A minibinder against a bacterial HEPN domain-containing protein

Target sequence: MEIAKANESLNAAEHCYTEGLYNSSVSRAYYSMYQAAQAALEAAGLKRAEWTHGGLHATFANELTRRRKLYSSFLARDLNVVQDLRHTADYRDSDVSKRQATRALAKAREFVSLIKKGMSNG

Starting binder sequence: MTDEEMMAELKEFYEEFAALREEFGGIPVAELSQDKKLKLFAKYLLSNAPPEIRKRFGLDNLDAEEDEEAKIAEMAAFFKNNPEYLREVFGEDQ

Predicted starting complex, target first:
Amino acid sequence: MEIAKANESLNAAEHCYTEGLYNSSVSRAYYSMYQAAQAALEAAGLKRAEWTHGGLHATFANELTRRRKLYSSFLARDLNVVQDLRHTADYRDSDVSKRQATRALAKAREFVSLIKKGMSNG
Amino acid sequence: MTDEEMMAELKEFYEEFAALREEFGGIPVAELSQDKKLKLFAKYLLSNAPPEIRKRFGLDNLDAEEDEEAKIAEMAAFFKNNPEYLREVFGEDQ
């Protein structure tokens, strides 16, 4: 269900990137990954009425990548690092660079693609 | 799990956290203040720690962002008040 929203967020991230809006591009890239991870959790029967970001990340990492091994543990790492880019106060610059946005977008494309593949009847 | 085993596992996660920051152009961990470093690593653990670490720090069943913030502060304080962890996990001689 949520996977179509992940595609919409990914498309928005691409658009922001082409416009040079790198902070917005990374924010939309993260949302695409978050929505895909939520869709994967729901497909695995792990739906919650409400997720904290930490709760969703940890459940995805531990249940889907470690215990069930449905996805590579690198996806859980990537979800966390792209979230951290949204908090630029923990970085030297107040703005996301083009290089950082390029990397975040590449990780979001791969993340959403692999989740879609894993959710199809395999 | 012994304290030595816990510190070794935490060190592996700390090294991963430090490498991820450099990969994405974050402030290197060596340049962060101790308080900032401990808080950021605690946040990383909240999102990424395996079950044994989560059990040790009580990271499961946090229902609100405020509860997560409280746990982050508790873990950061734990590391700050335990010189063995500072030395073995974070490479700090004090």
């Amino acid at each position: 269900m949520e996977i179509a929203k992940a595609n919409e967020s990914l498309n928005a991230a691409e658009h922001c990137y082409t416009e040079g809006l790198y902070n917005s591009s990374v924010s939309r890239a993260y949302y695409s990954m978050y929505q895909a991870a939520q869709a994967a959790l729901e497909a695995a029967g792990l739906k919650r009425a409400e997720w904290t970001h930490g709760g969703l990340h940890a459940t995805f990492a531990n249940e889907l990548t470690r215990r069930r091994k449905l996805y590579s543990s690198f996806l859980a790492r990537d979800l966390n690092v792209v979230q951290d880019l949204r908090h630029t106060a923990d970085y030297r610059d107040s703005d996301v660079s083009k290089r950082q946005a390029t990397r975040a977008l590449a990780k979001a494309r791969e993340f959403v693609s692999l989740i879609k593949k894993g959710m199809s009847n395999g | 799990m012994t304290d030595e085993e816990m510190m070794a596992e935490l060190k592996e996660f700390y090294e991963e956290f430090a490498a991820l920051r450099e990969e994405f152009g974050g402030i290197p961990v060596a340049e962060l203040s101790q308080d900032k470093k401990l808080k950021l690593f605690a946040k990383y653990l909240l999102s990424n720690a395996p079950p044994e670490i989560r059990k040790r720090f009580g990271l499961d069943n946090l229902d609100a962002e405020e509860d997560e913030e409280a746990k982050i502060a508790e873990m950061a304080a734990f590391f700050k008040n335990n010189p063995e962890y500072l030395r073995e996990v974070f490479g700090e001689d004090q």

The site was largely helical, taking in target residues T52 to R66, A76 to Y91 and R99 to K107. The 94-residue binder met it mainly with its first, second and fourth helices. All complexes here were modeled and all binding outcomes predicted, with nothing measured. Each candidate carried one swap in the binder and was compared with the reference, the best design up to that point.

The first candidate, S47D, reduced predicted binding. In the binder's second helix, S47 had rested against target H57 and formed a backbone-to-backbone hydrogen bond with target A58. The aspartate variant could not be placed reliably, perhaps because such a close approach left little room for a larger, charged group.

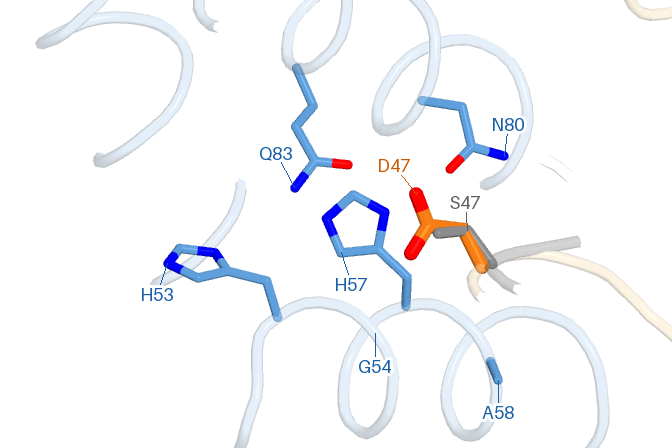
S47D beside target H57, A58 and N80, with the old side chain gray, the new one orange and target residues blue. Dashes in these pictures mark polar contacts in a single prediction; the text counts only contacts that most of the models share.

A64H left predicted binding essentially unchanged. Alanine and histidine alike only grazed target T52 from a binder loop, so the added ring apparently found nothing useful to do.

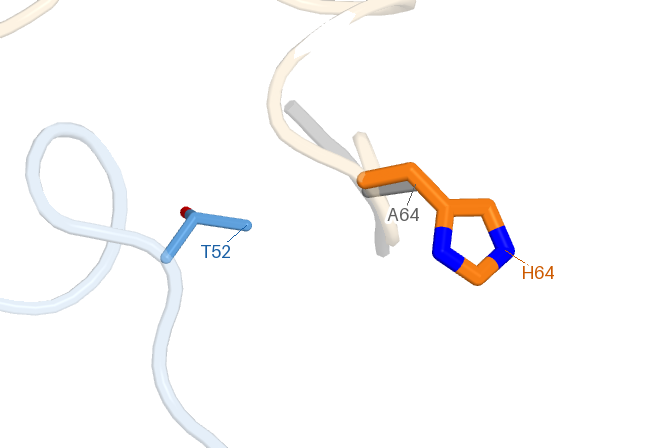
A64H near target T52.

E68Y was expected to hurt. From the fourth helix, E68 had lain against target T52 and hydrogen-bonded to both that residue and the backbone of target G55. With tyrosine, the binder's position became uncertain. A bulky ring was probably a poor substitute for a carboxylate that accepts hydrogen bonds.

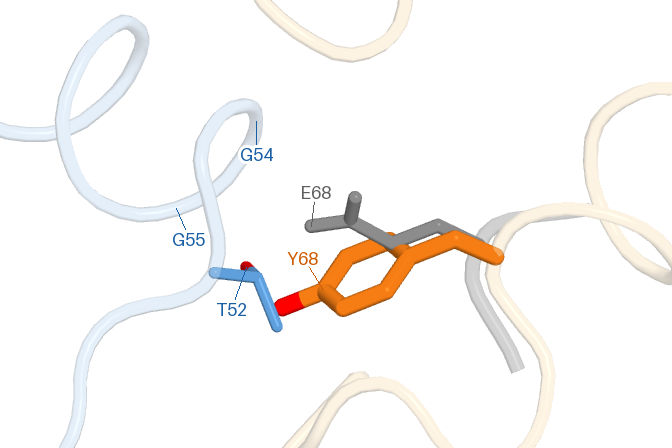
E68Y overlaid on the earlier design's pose, with target T52, G54 and G55.

With K43A, predicted binding fell. This second-helix lysine had made only glancing contact with target H87, yet the alanine variant had no dependable placement. That faint contact did not explain the loss.

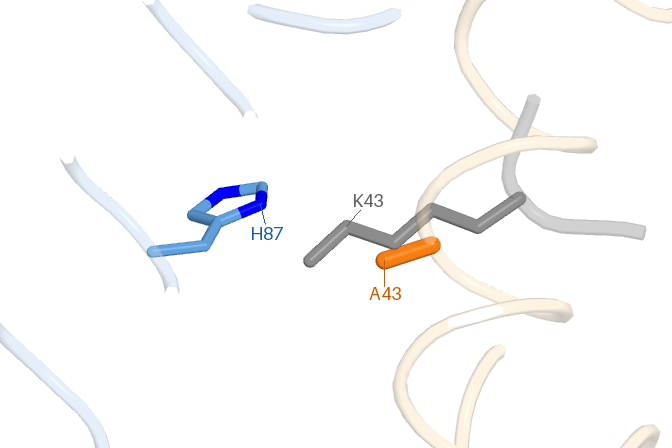
K43A near target H87.

E68S sharply reduced predicted binding, and the modeled complex was unreliable. Serine can form hydrogen bonds, but it probably lacked the reach to replace glutamate at target T52 and G55. Together with the tyrosine result, this suggested that the position needed glutamate's length and acidic tip.

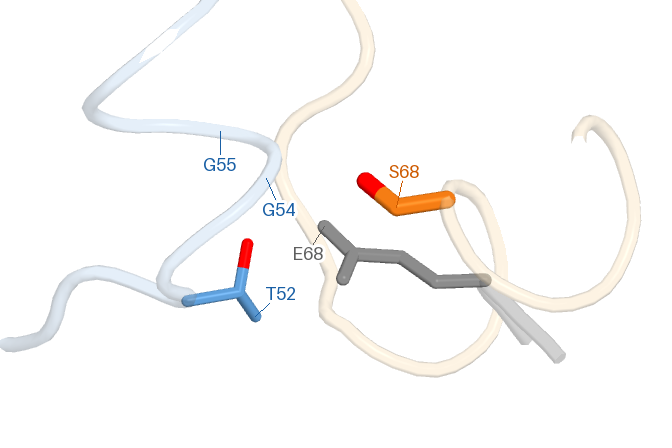
E68S with target T52, G54 and G55.

Predicted binding also dropped with R54H. The binder's R54, in the third helix, had just brushed target A58 and N62, and histidine left the docking in doubt. The contacts offered no clear reason.

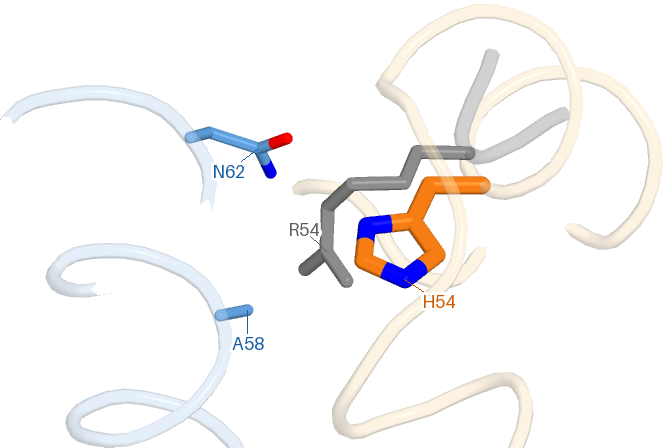
R54H near target A58 and N62.

L20A greatly improved predicted binding. In the first helix, leucine had leaned on target R77 and V81, whereas alanine touched only R77 in this model. Nearby, binder F24 gained packing against target D78 and V82, and the backbone of binder G25 hydrogen-bonded to target Q100, although binder L40 lost touch with target D90. The smaller side chain seemed to let the helix settle more closely. This candidate became the reference.

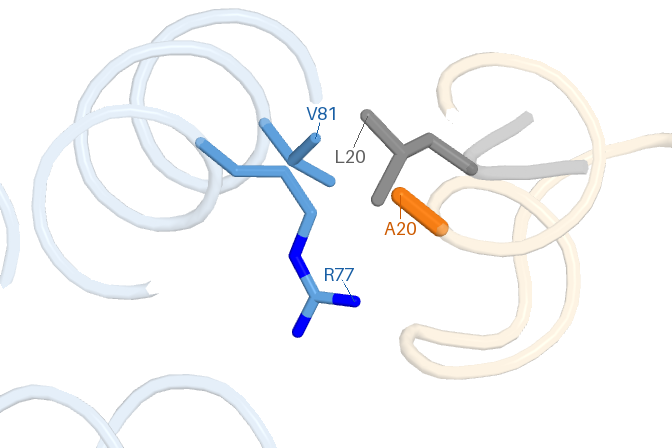
L20A facing target R77 and V81.

K39R made no appreciable difference to predicted binding. The second-helix lysine had no consistent partner, while arginine reached target Y91 with a hydrogen bond. An extra bond was evidently not enough in itself, and the swap was not kept.

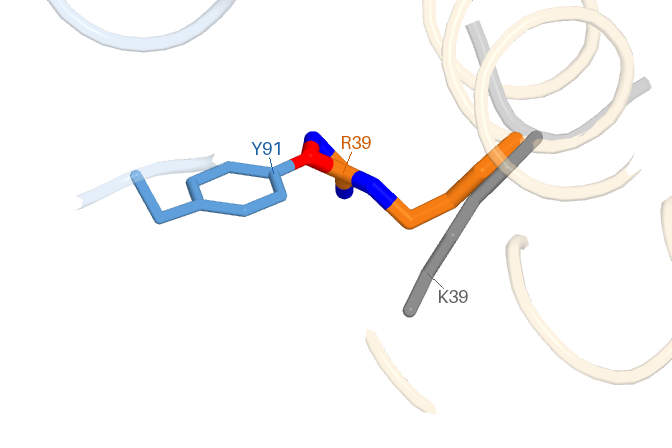
K39R beside target Y91.

F24D was expected to hurt badly. The first-helix phenylalanine had nestled among target V81, V82, L85 and A104, also touching D78, R103 and K107. No trustworthy arrangement emerged for aspartate, which would have put a negative charge into a largely nonpolar patch, close to the acidic D78.

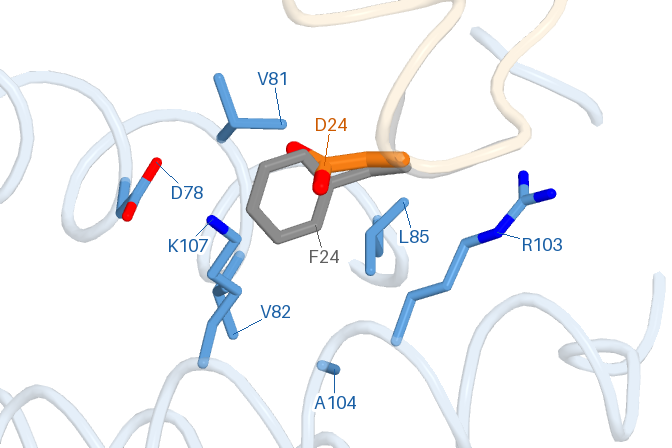
F24D overlaid on the earlier design's pose, with target D78, V81, V82, L85, R103, A104 and K107.

F24L improved predicted binding. Leucine kept the packing against target V81, V82 and R103 while giving up the ring's other contacts, and binder E23 came close to target D78, a potentially repulsive pairing. The contacts alone did not account for the gain, but a compact hydrophobic side chain may have fitted the patch more comfortably. The reference became L20A+F24L.

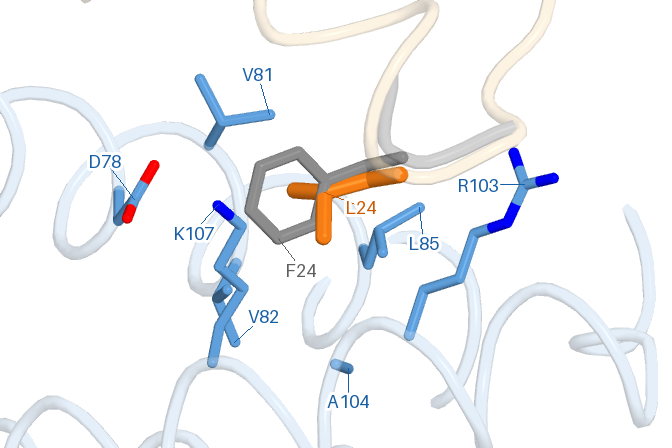
F24L among target V81, V82, R103 and neighboring residues.

After A49S, predicted binding stayed about level. This loop residue hydrogen-bonded to target N62 through its backbone, which serine did just as alanine had. Binder L46 picked up contact with target G54 to no evident benefit, and alanine was retained.

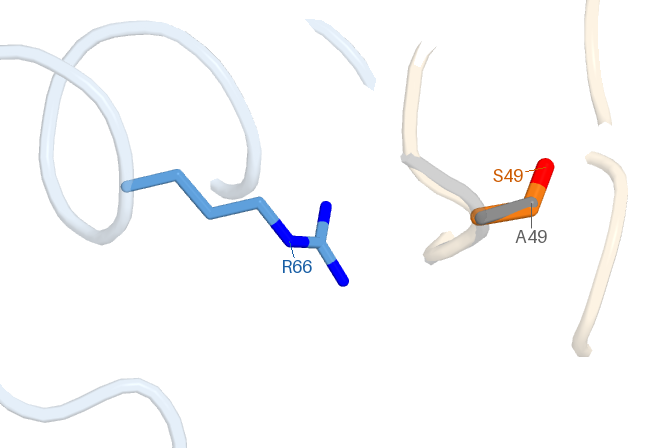
A49S near target R66.

A20Y caused a large drop in predicted binding. Tyrosine lay against target R77 and V81, as alanine did in the current reference, but the damage appeared elsewhere. Binder L24 lost its packing on target V82, binder K43 its hydrogen bond to target Q83, and binder Y44 its contact with target R77. The ring probably propped the surfaces apart, consistent with alanine having outperformed leucine here.

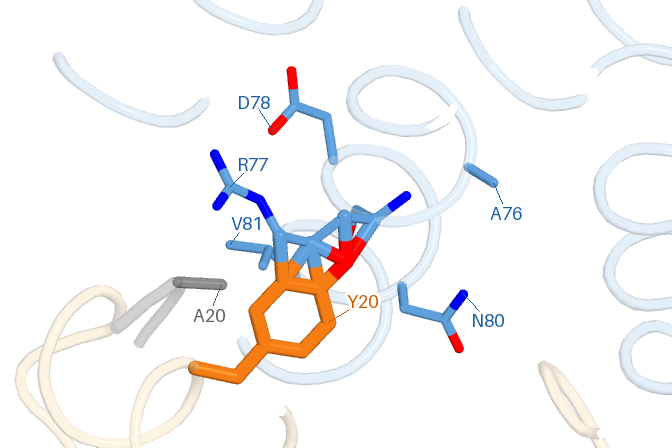
A20Y with target R77, V81 and surrounding residues.

P50L, too, was expected to hurt considerably. Both proline and leucine rested on target R66 from the loop after the second helix, while the more distant binder E68 lost its packing against target G54. Proline restricts the backbone, so it may have held this loop in a shape that suited the rest of the interface.

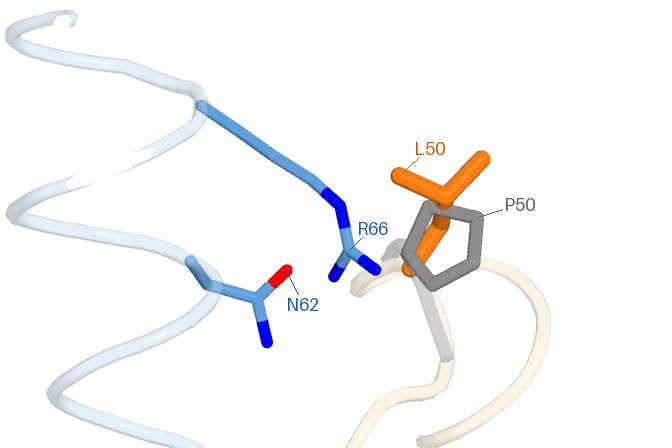
P50L near target N62 and R66.

Predicted binding improved with S47G. Glycine gave up serine's packing on target H57 and N80 and its hydrogen bond to N80, but preserved the backbone bond to target A58. Along the same helix, binder L40, Y44 and L46 gained contact with target D84, V81 and G54, respectively. Removing the side chain apparently allowed a closer approach, which also fitted the earlier loss with aspartate. The reference became L20A+F24L+S47G.

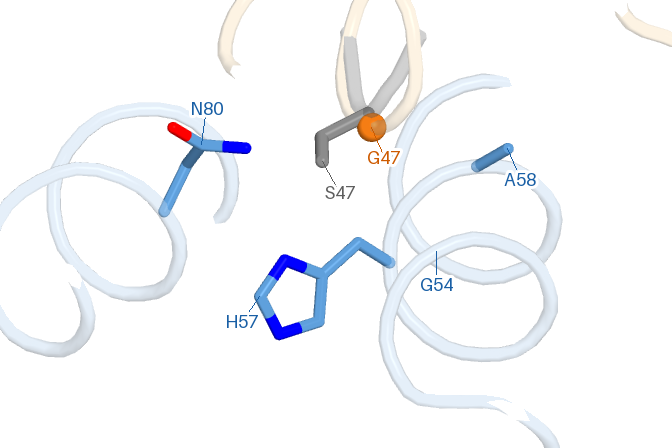
S47G facing target G54, H57, A58 and N80.

K36N was roughly neutral for predicted binding. This second-helix lysine had formed a salt bridge with target D90 in the starting design, but by now scarcely reached it. Asparagine lay against target Y91 instead, and binder K43 gained hydrogen bonds to target N80. These changes brought no net advantage, so lysine stayed.

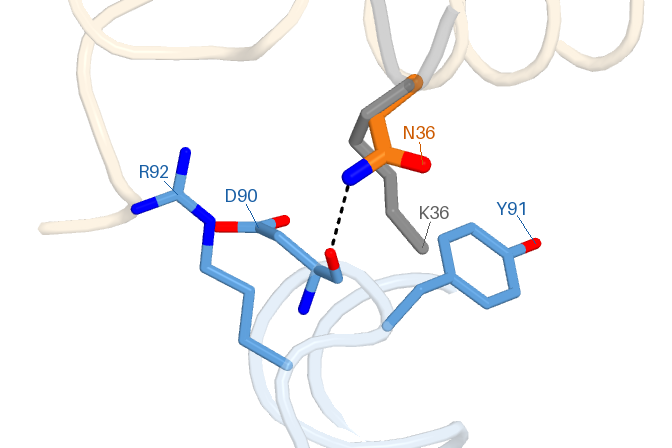
K36N near target D90, Y91 and R92.

N48D reduced predicted binding. At the end of the second helix, asparagine had hydrogen-bonded to the backbone of target A76 and, through its own backbone, to target R66. Aspartate kept the R66 bond and added a salt bridge there, but lost the A76 bond, and binder L40 parted from target D84. Asparagine's amide can donate a hydrogen bond to a backbone carbonyl and a carboxylate cannot, which may have outweighed the new charge pairing.

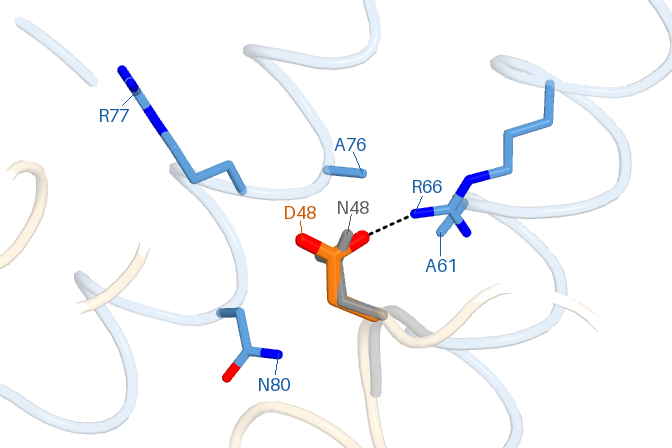
N48D with target R66, A76 and neighboring residues.

The best design overall was L20A+F24L+S47G, with a confidently modeled interface and predicted binding greatly improved over the start.

Final binder sequence: MTDEEMMAELKEFYEEFAAAREELGGIPVAELSQDKKLKLFAKYLLGNAPPEIRKRFGLDNLDAEEDEEAKIAEMAAFFKNNPEYLREVFGEDQ

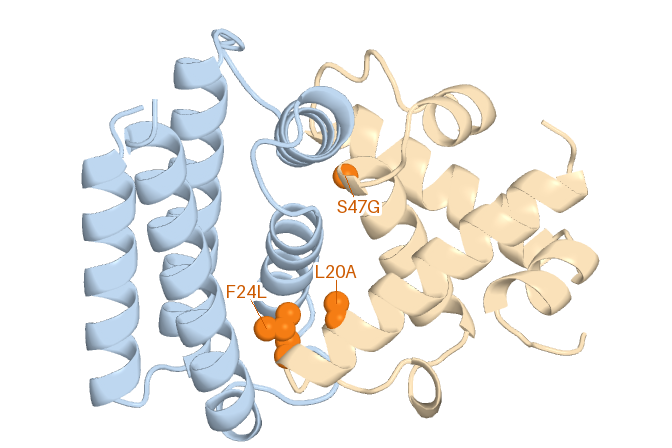
The final complex, with the target pale blue, the binder pale orange and the side chains that differ from the start as orange spheres.

The predictions favored a close fit made with modest side chains. Binder position 20 did best as alanine against target R77 and V81, position 24 as hydrophobic leucine against target V81, V82 and R103, and position 47 as glycine beside the backbone of target A58. They also favored keeping binder E68 for its hydrogen bonds around target T52 and G55, N48 for its amide at target A76, and P50 against target R66. Binder K43, which finally paired with target Q83 and D84, and binder R54 were both worth retaining, though only one alternative was tried for each. Binder Y44 lay across target R77, N80 and V81 but was never varied.

The swaps at binder positions 36, 39, 49 and 64 made little predicted difference, even when they added contacts. What the predictions advised against was bulk at position 20, aspartate at 24, 47 or 48, and giving up the proline at 50 or the glutamate at 68.